A tyrosine near the C-terminus of ICEBs1 excisionase, on a helix just before the chain's closing glycine and isoleucine, is the landmark of the site studied here. The binder is a 123-residue nanobody, and numbering runs sequentially along each chain. Nothing here has been measured: the structures and the changes in affinity are all computed predictions.

Target sequence: MDDKVSVKTKEDYPIILTPSHVAEIMGCCSTSATKYINEANLELKRRGLLVNIIKNARIPRDRFFEIYGI

Starting nanobody: QVQLVESGGGLVQAGGSLRLSCAASGRTDDVFAMGWFRQAPGKERESVAAINRNGGYAHYADSVKGRFTISRDNSKNTVYLQMNSLKPEDTAVYYCAAGVPREGGPSPVSYYWGQGTQVTVSS

Predicted starting complex, target first:
């Protein structure tokens, strides 16, 4: 009965994030979470760290936190 | 567009406690996270703690885990850093920071910074 108080940290998320994970991390809805993922992946592509844009809005966890600095 | 005002810094003996506050004003609707960075003399600025807009996600630097707690009061747009069991190595200027999304440009995020508040821990 104590799971409702937990505050998650980066290590509580899998190595690949989905919009559902990002919605929790950013405190937003799924539409905004997808937007965050897509913008971060575009930046990773600009940096040469991503060759092709990933369909179905996915992003490596550590890259997501690196891009948004949280 | 976002203004941040820190308070709560000061001089404290080792083992003591301080609570920092950061009030955000202006266009805060797009702020996805707020947090604290610190910079000691001769060192690079480092992340201390961050919290997302609803408090469900937080980050802590390894050096402060278990001693510092970040929290927020959304009715006041204010973030707090409770610092317990302070050590001389925690001495630094503590800066509040707020992240907002940036469309296009060289980075997907813009940061707003406060002017900093000094925390000094004497041994």

That tyrosine is the target's Y68. At the start, the nanobody's F32 in CDR1 and P108 and V109 in CDR3 lie against it, while CDR2 reaches the target's K8, Y13 and I25. Every mutation is made in the nanobody, and each variant is compared with the working design, the best one so far.

The first variant, G56R+P108L, has higher predicted affinity and becomes the working design. In CDR2, R56 keeps the glycine's backbone hydrogen bond to the target's K8. In CDR3, L108 retains proline's contacts with the target's I67 and Y68 and trades E43 for E39. Leucine may fit this partly nonpolar helical surface better, but the two mutations arrive together, so neither can take the credit.

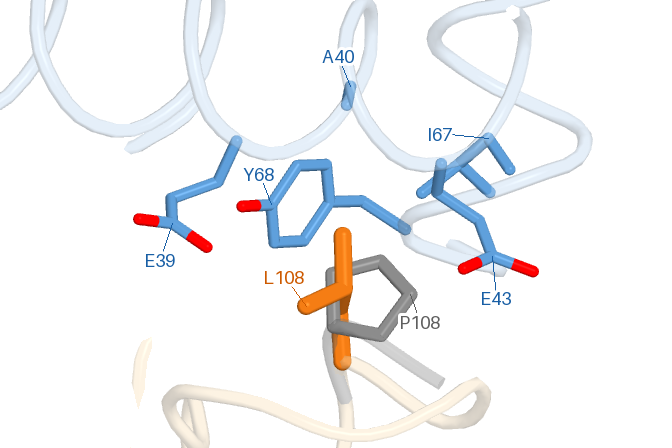
P108L beside the target's E39, A40, E43, I67 and Y68, with the old side chain gray, the new one orange and target residues blue. The close-ups each come from a single predicted structure, whose polar contacts are dashed; the description keeps to bonds found in a majority of the models.

E103W raises predicted affinity and is carried forward. The CDR3 glutamate forms a salt bridge with the target's K35; tryptophan gives that up but packs against K35, Y36, E39 and Y68. An exposed salt bridge competes with water and is often worth little, so covering the tyrosines and neighboring side chains with a broad ring is probably the better bargain.

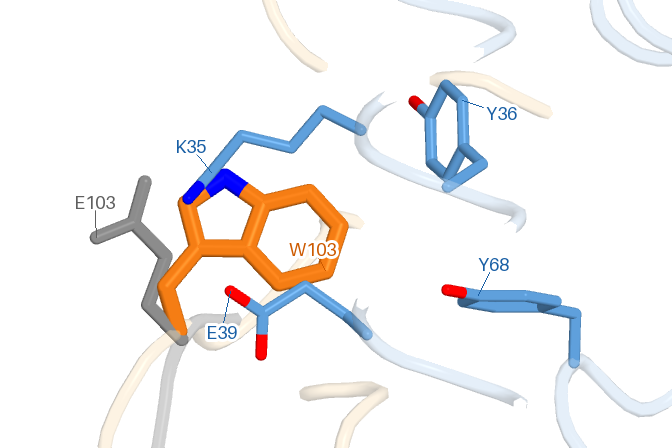
E103W with the target's K35, Y36, E39 and Y68.

With G55S+L108I, predicted affinity is lower. S55 in CDR2 only grazes the target's V7, as glycine does, and the nanobody's Y57 loses the target's Y13. Isoleucine, which branches closer to the backbone than leucine, keeps the target's I67 and Y68 but touches E43 in place of E39 and A40. Either mutation could be responsible.

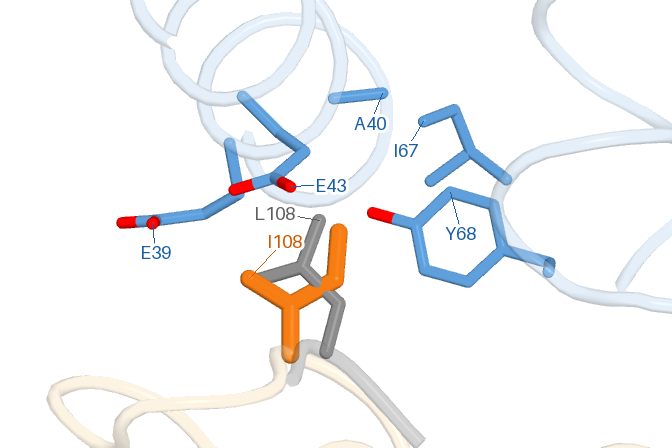
L108I among the target's E39, A40, E43, I67 and Y68.

G55M also lowers predicted affinity. Despite its length, methionine hardly reaches the target's V7. Meanwhile the nanobody's Y57 again parts from the target's Y13, and its F32 from the target's Y36. Glycine allows backbone angles that other residues resist, so replacing it may distort CDR2.

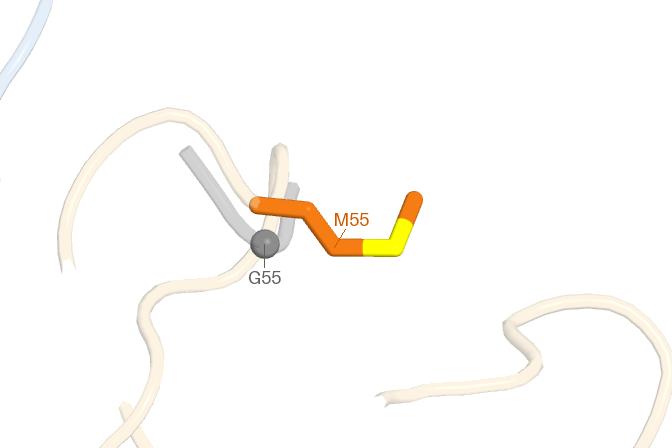
G55M, with no target residue near enough to draw.

Predicted affinity falls sharply for R53G+V109G. R53 in CDR2 rests on the target's G27 and hydrogen-bonds to its backbone, while V109 rests on the target's Y68. Neither glycine holds a lasting contact, and the nanobody's F32 loses Y68 too. Lost packing and looser loops are both plausible causes, and the cost cannot be divided between the mutations.

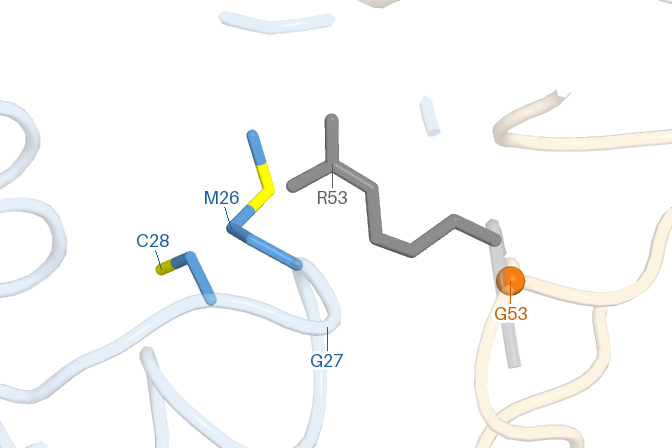
R53G near the target's M26, G27 and C28.

W103K gives much lower predicted affinity. Lysine merely brushes the target's E39, forming no salt bridge, and tryptophan's packing on K35, Y36 and Y68 disappears. The nanobody's F32 also loses both of those tyrosines. With either charge faring worse than tryptophan, this position seems to reward broad surface contact.

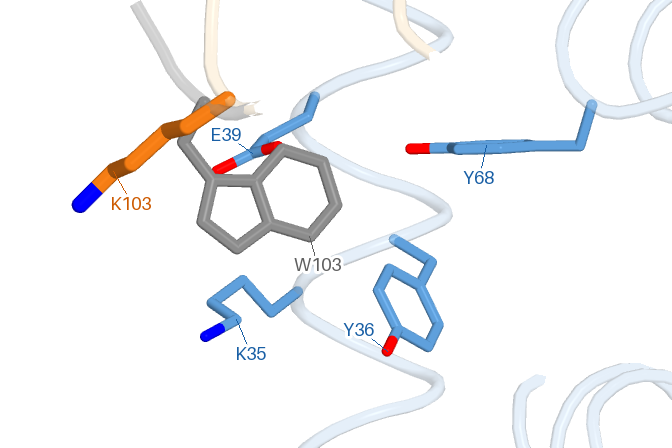
W103K with the target's K35, Y36, E39 and Y68.

For G55L, predicted affinity is lower. Leucine makes only glancing contact with the target's V7. The nanobody's N54 and R56 pick up the target's G27 and E24, respectively, but its Y57 loses the target's Y13 and its F32 loses the target's Y68. As with methionine, the side chain appears to shift the loop while adding little of its own.

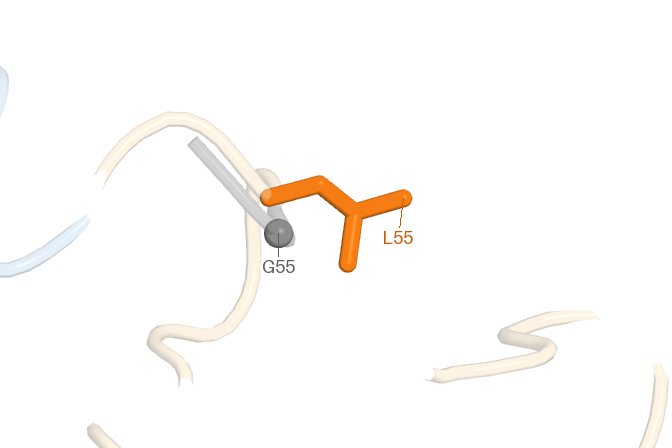
G55L, with no target residue in drawing range.

A58D leaves predicted affinity essentially unchanged, and alanine stays. This CDR2 residue keeps its backbone hydrogen bond to the target's K8, and aspartate adds packing on V7 and a backbone hydrogen bond to T9. The cost of drawing a charged group out of water may cancel those gains.

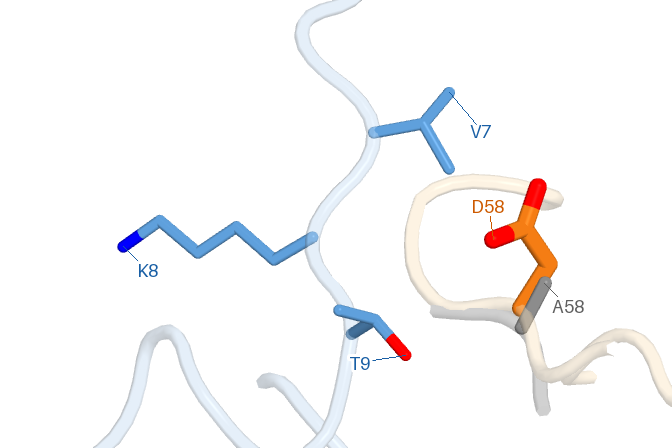
A58D alongside the target's V7, K8 and T9.

A large drop in predicted affinity follows P101R. Arginine still touches the target's Y36, as proline does, but the nanobody's F32, W103 and L108 lose the target's Y36, Y68 and A40, respectively. Proline restricts the backbone, and it likely holds CDR3 in a shape that seats these neighbors.

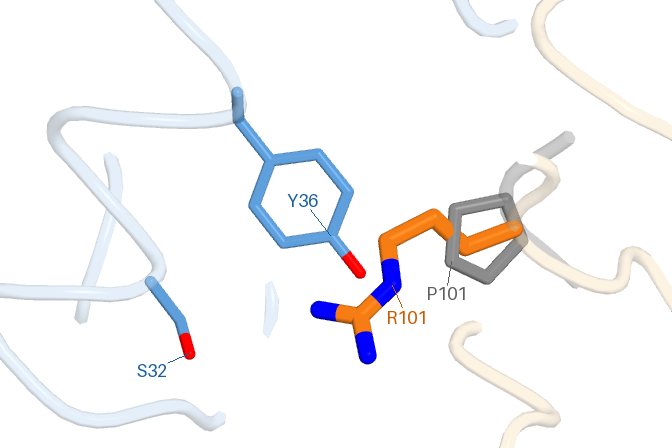
P101R near the target's S32 and Y36.

V109L makes predicted affinity much lower. Leucine packs on the target's Y68 just as valine does, and the nanobody's Y111 even gains a hydrogen bond to the backbone of the target's G69. The contacts do not explain the loss, a reminder that a conservative mutation need not be harmless.

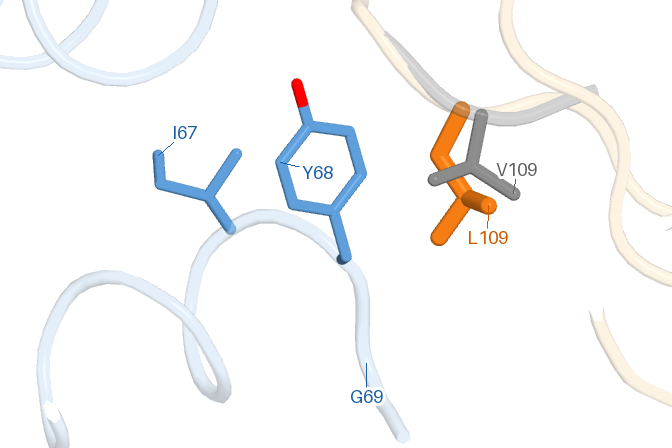
V109L beside the target's I67, Y68 and G69.

Predicted affinity is far lower with L108F. Phenylalanine keeps the target's E39, I67 and Y68, exchanges A40 for E43, and adds a backbone hydrogen bond to I67. Farther away, however, the nanobody's F32 loses the target's Y36 and Y68, and its R53 loses the hydrogen bond to the target's G27. The ring may be too bulky for this spot, displacing the rest of the binder.

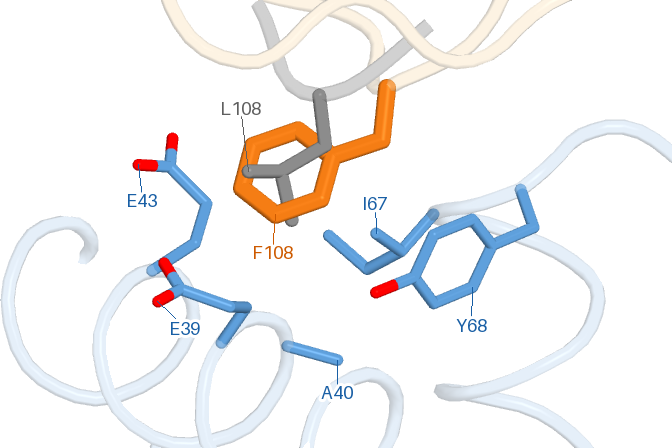
L108F among the target's E39, A40, E43, I67 and Y68.

Y57D sharply lowers predicted affinity. The CDR2 tyrosine spans the target's K8, T9, Y13, I25, F65 and I70, and hydrogen-bonds to the I70 backbone. Aspartate keeps only Y13, to which it hydrogen-bonds, and I25. It also puts a negative charge in largely nonpolar surroundings, close to the target's E24, where repulsion is likely.

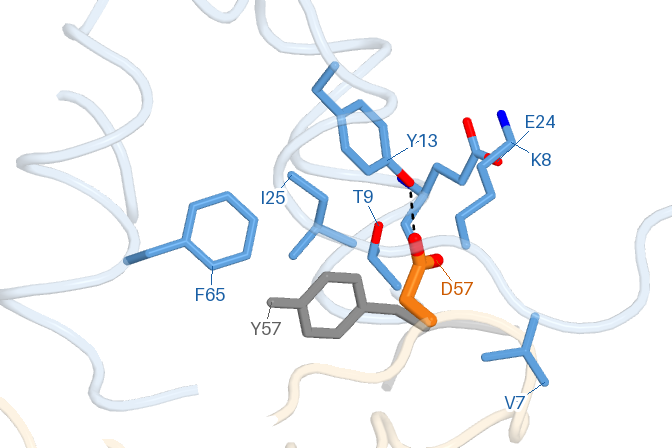
Y57D with target residues including Y13, E24, I25 and F65.

R53Y+G55Y is likewise far lower in predicted affinity. Y53 still lies on the target's G27 but lacks arginine's hydrogen bond, and Y55 finds no stable partner. The nanobody's Y57 loses the target's Y13, as it does with every replacement of G55 so far. New contacts from the nanobody's N54 to the target's E24 and G27 suggest a rearranged loop, though each mutation's share is unknown.

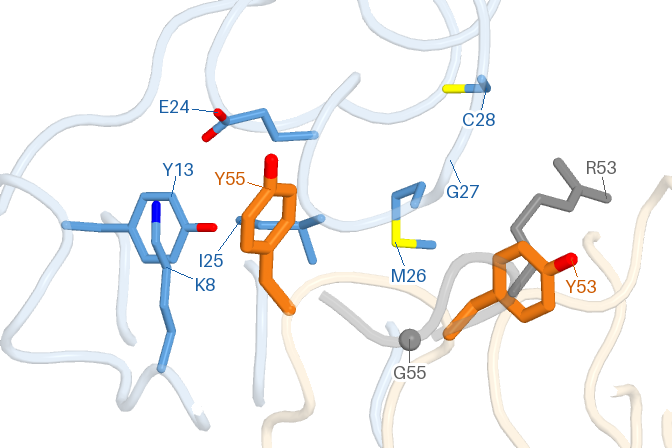
R53Y and G55Y with target residues including Y13, E24, I25 and G27.

With F32L, predicted affinity drops steeply. The CDR1 phenylalanine bridges the target's M26, Y36, Y68 and I70, whereas leucine reaches only M26 and Y36. The nanobody's Y57 also stops packing on the target's I70. Being hydrophobic is apparently not enough here: the ring seems necessary to span the patch.

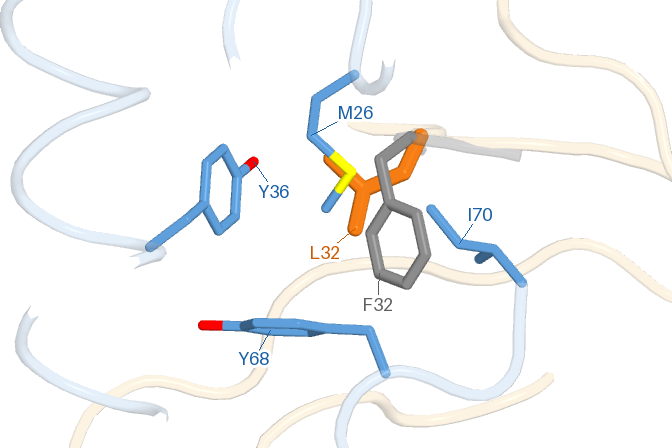
F32L with the target's M26, Y36, Y68 and I70.

Y57D+V109F has much lower predicted affinity. No reliable bound arrangement emerges, so the new contacts cannot be described. The variant replaces both the tyrosine lying across the target's Y13, I25 and F65 and the valine on its Y68. Since Y57D is already costly alone, this says little about F109.

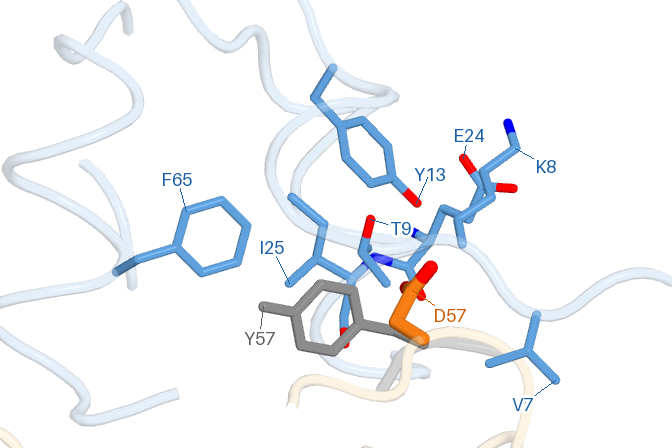
Y57D, with the variant overlaid on the earlier design's pose, near target residues including Y13, E24 and I25.

Predicted affinity stays about level with Y57V, and the working design keeps its tyrosine. Valine touches only the target's Y13 and I25, giving up K8, T9, F65 and I70. Aspartate retains the same partners yet fares far worse, which suggests that its charge, more than the missing ring, causes that loss.

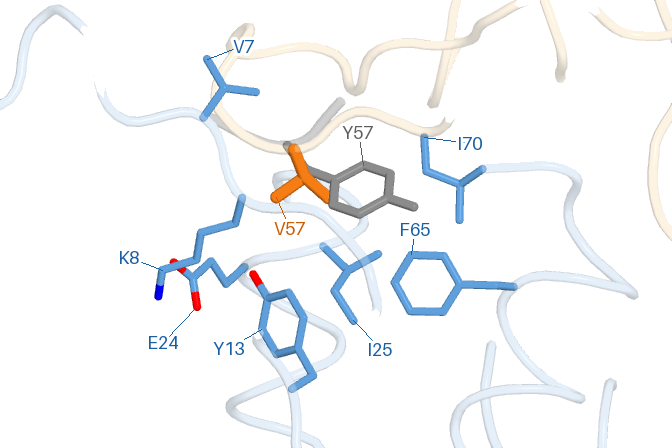
Y57V with target residues including Y13, I25, F65 and I70.

G99F brings higher predicted affinity and joins the working design. This CDR3 glycine has no persistent target contact, while phenylalanine packs on the target's I70. The nanobody's F32 gives up I70, and its R53 loses the hydrogen bond to the target's G27. Covering the terminal isoleucine with a ring of its own plausibly outweighs both losses.

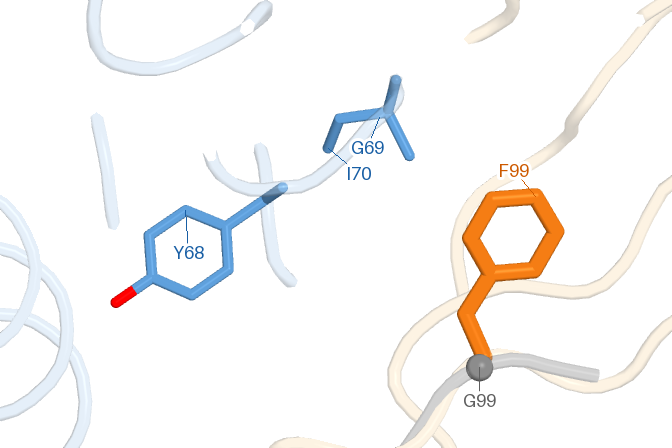
G99F beside the target's Y68, G69 and I70.

The best design overall carries G56R+G99F+E103W+P108L. Its predicted affinity is far higher than that of the starting nanobody, and its interface is modelled with confidence.

Final nanobody: QVQLVESGGGLVQAGGSLRLSCAASGRTDDVFAMGWFRQAPGKERESVAAINRNGRYAHYADSVKGRFTISRDNSKNTVYLQMNSLKPEDTAVYYCAAFVPRWGGPSLVSYYWGQGTQVTVSS

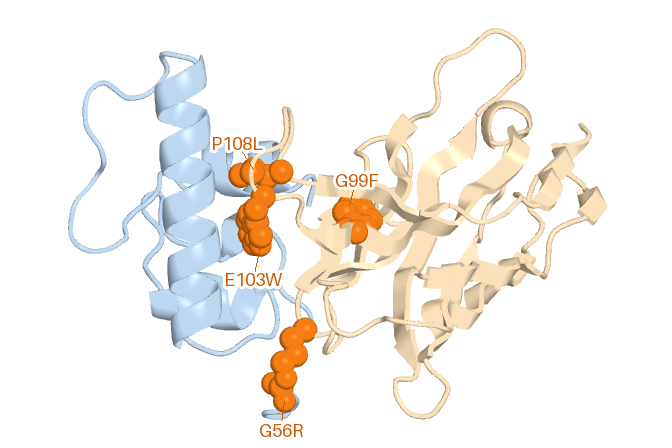
The final complex, with the target pale blue, the nanobody pale orange and the side chains that differ from the start as orange spheres.

The predictions favor a binder that covers the target's Y36, Y68 and I70 with well-fitted nonpolar side chains. On the nanobody, that means aromatic rings at F32, F99 and W103, supported by P101 and the compact V109. L108 suits the surface by the target's A40 and I67, although its benefit is never separated from that of R56. In CDR2, positions 56 and 58 bond to the target's K8 through their backbones, and position 57 does best with an uncharged residue, tyrosine or valine, against the target's Y13 and I25. R53 is sensible to keep, though it is only ever changed alongside another mutation.

The same predictions argue against a charge at nanobody position 103, a negative charge at 57, a smaller side chain at 32, extra bulk at 108 or 109, and replacing G55 or P101. They favor judging each mutation by what it does to the whole interface, since contacts gained in one place often come with losses in another.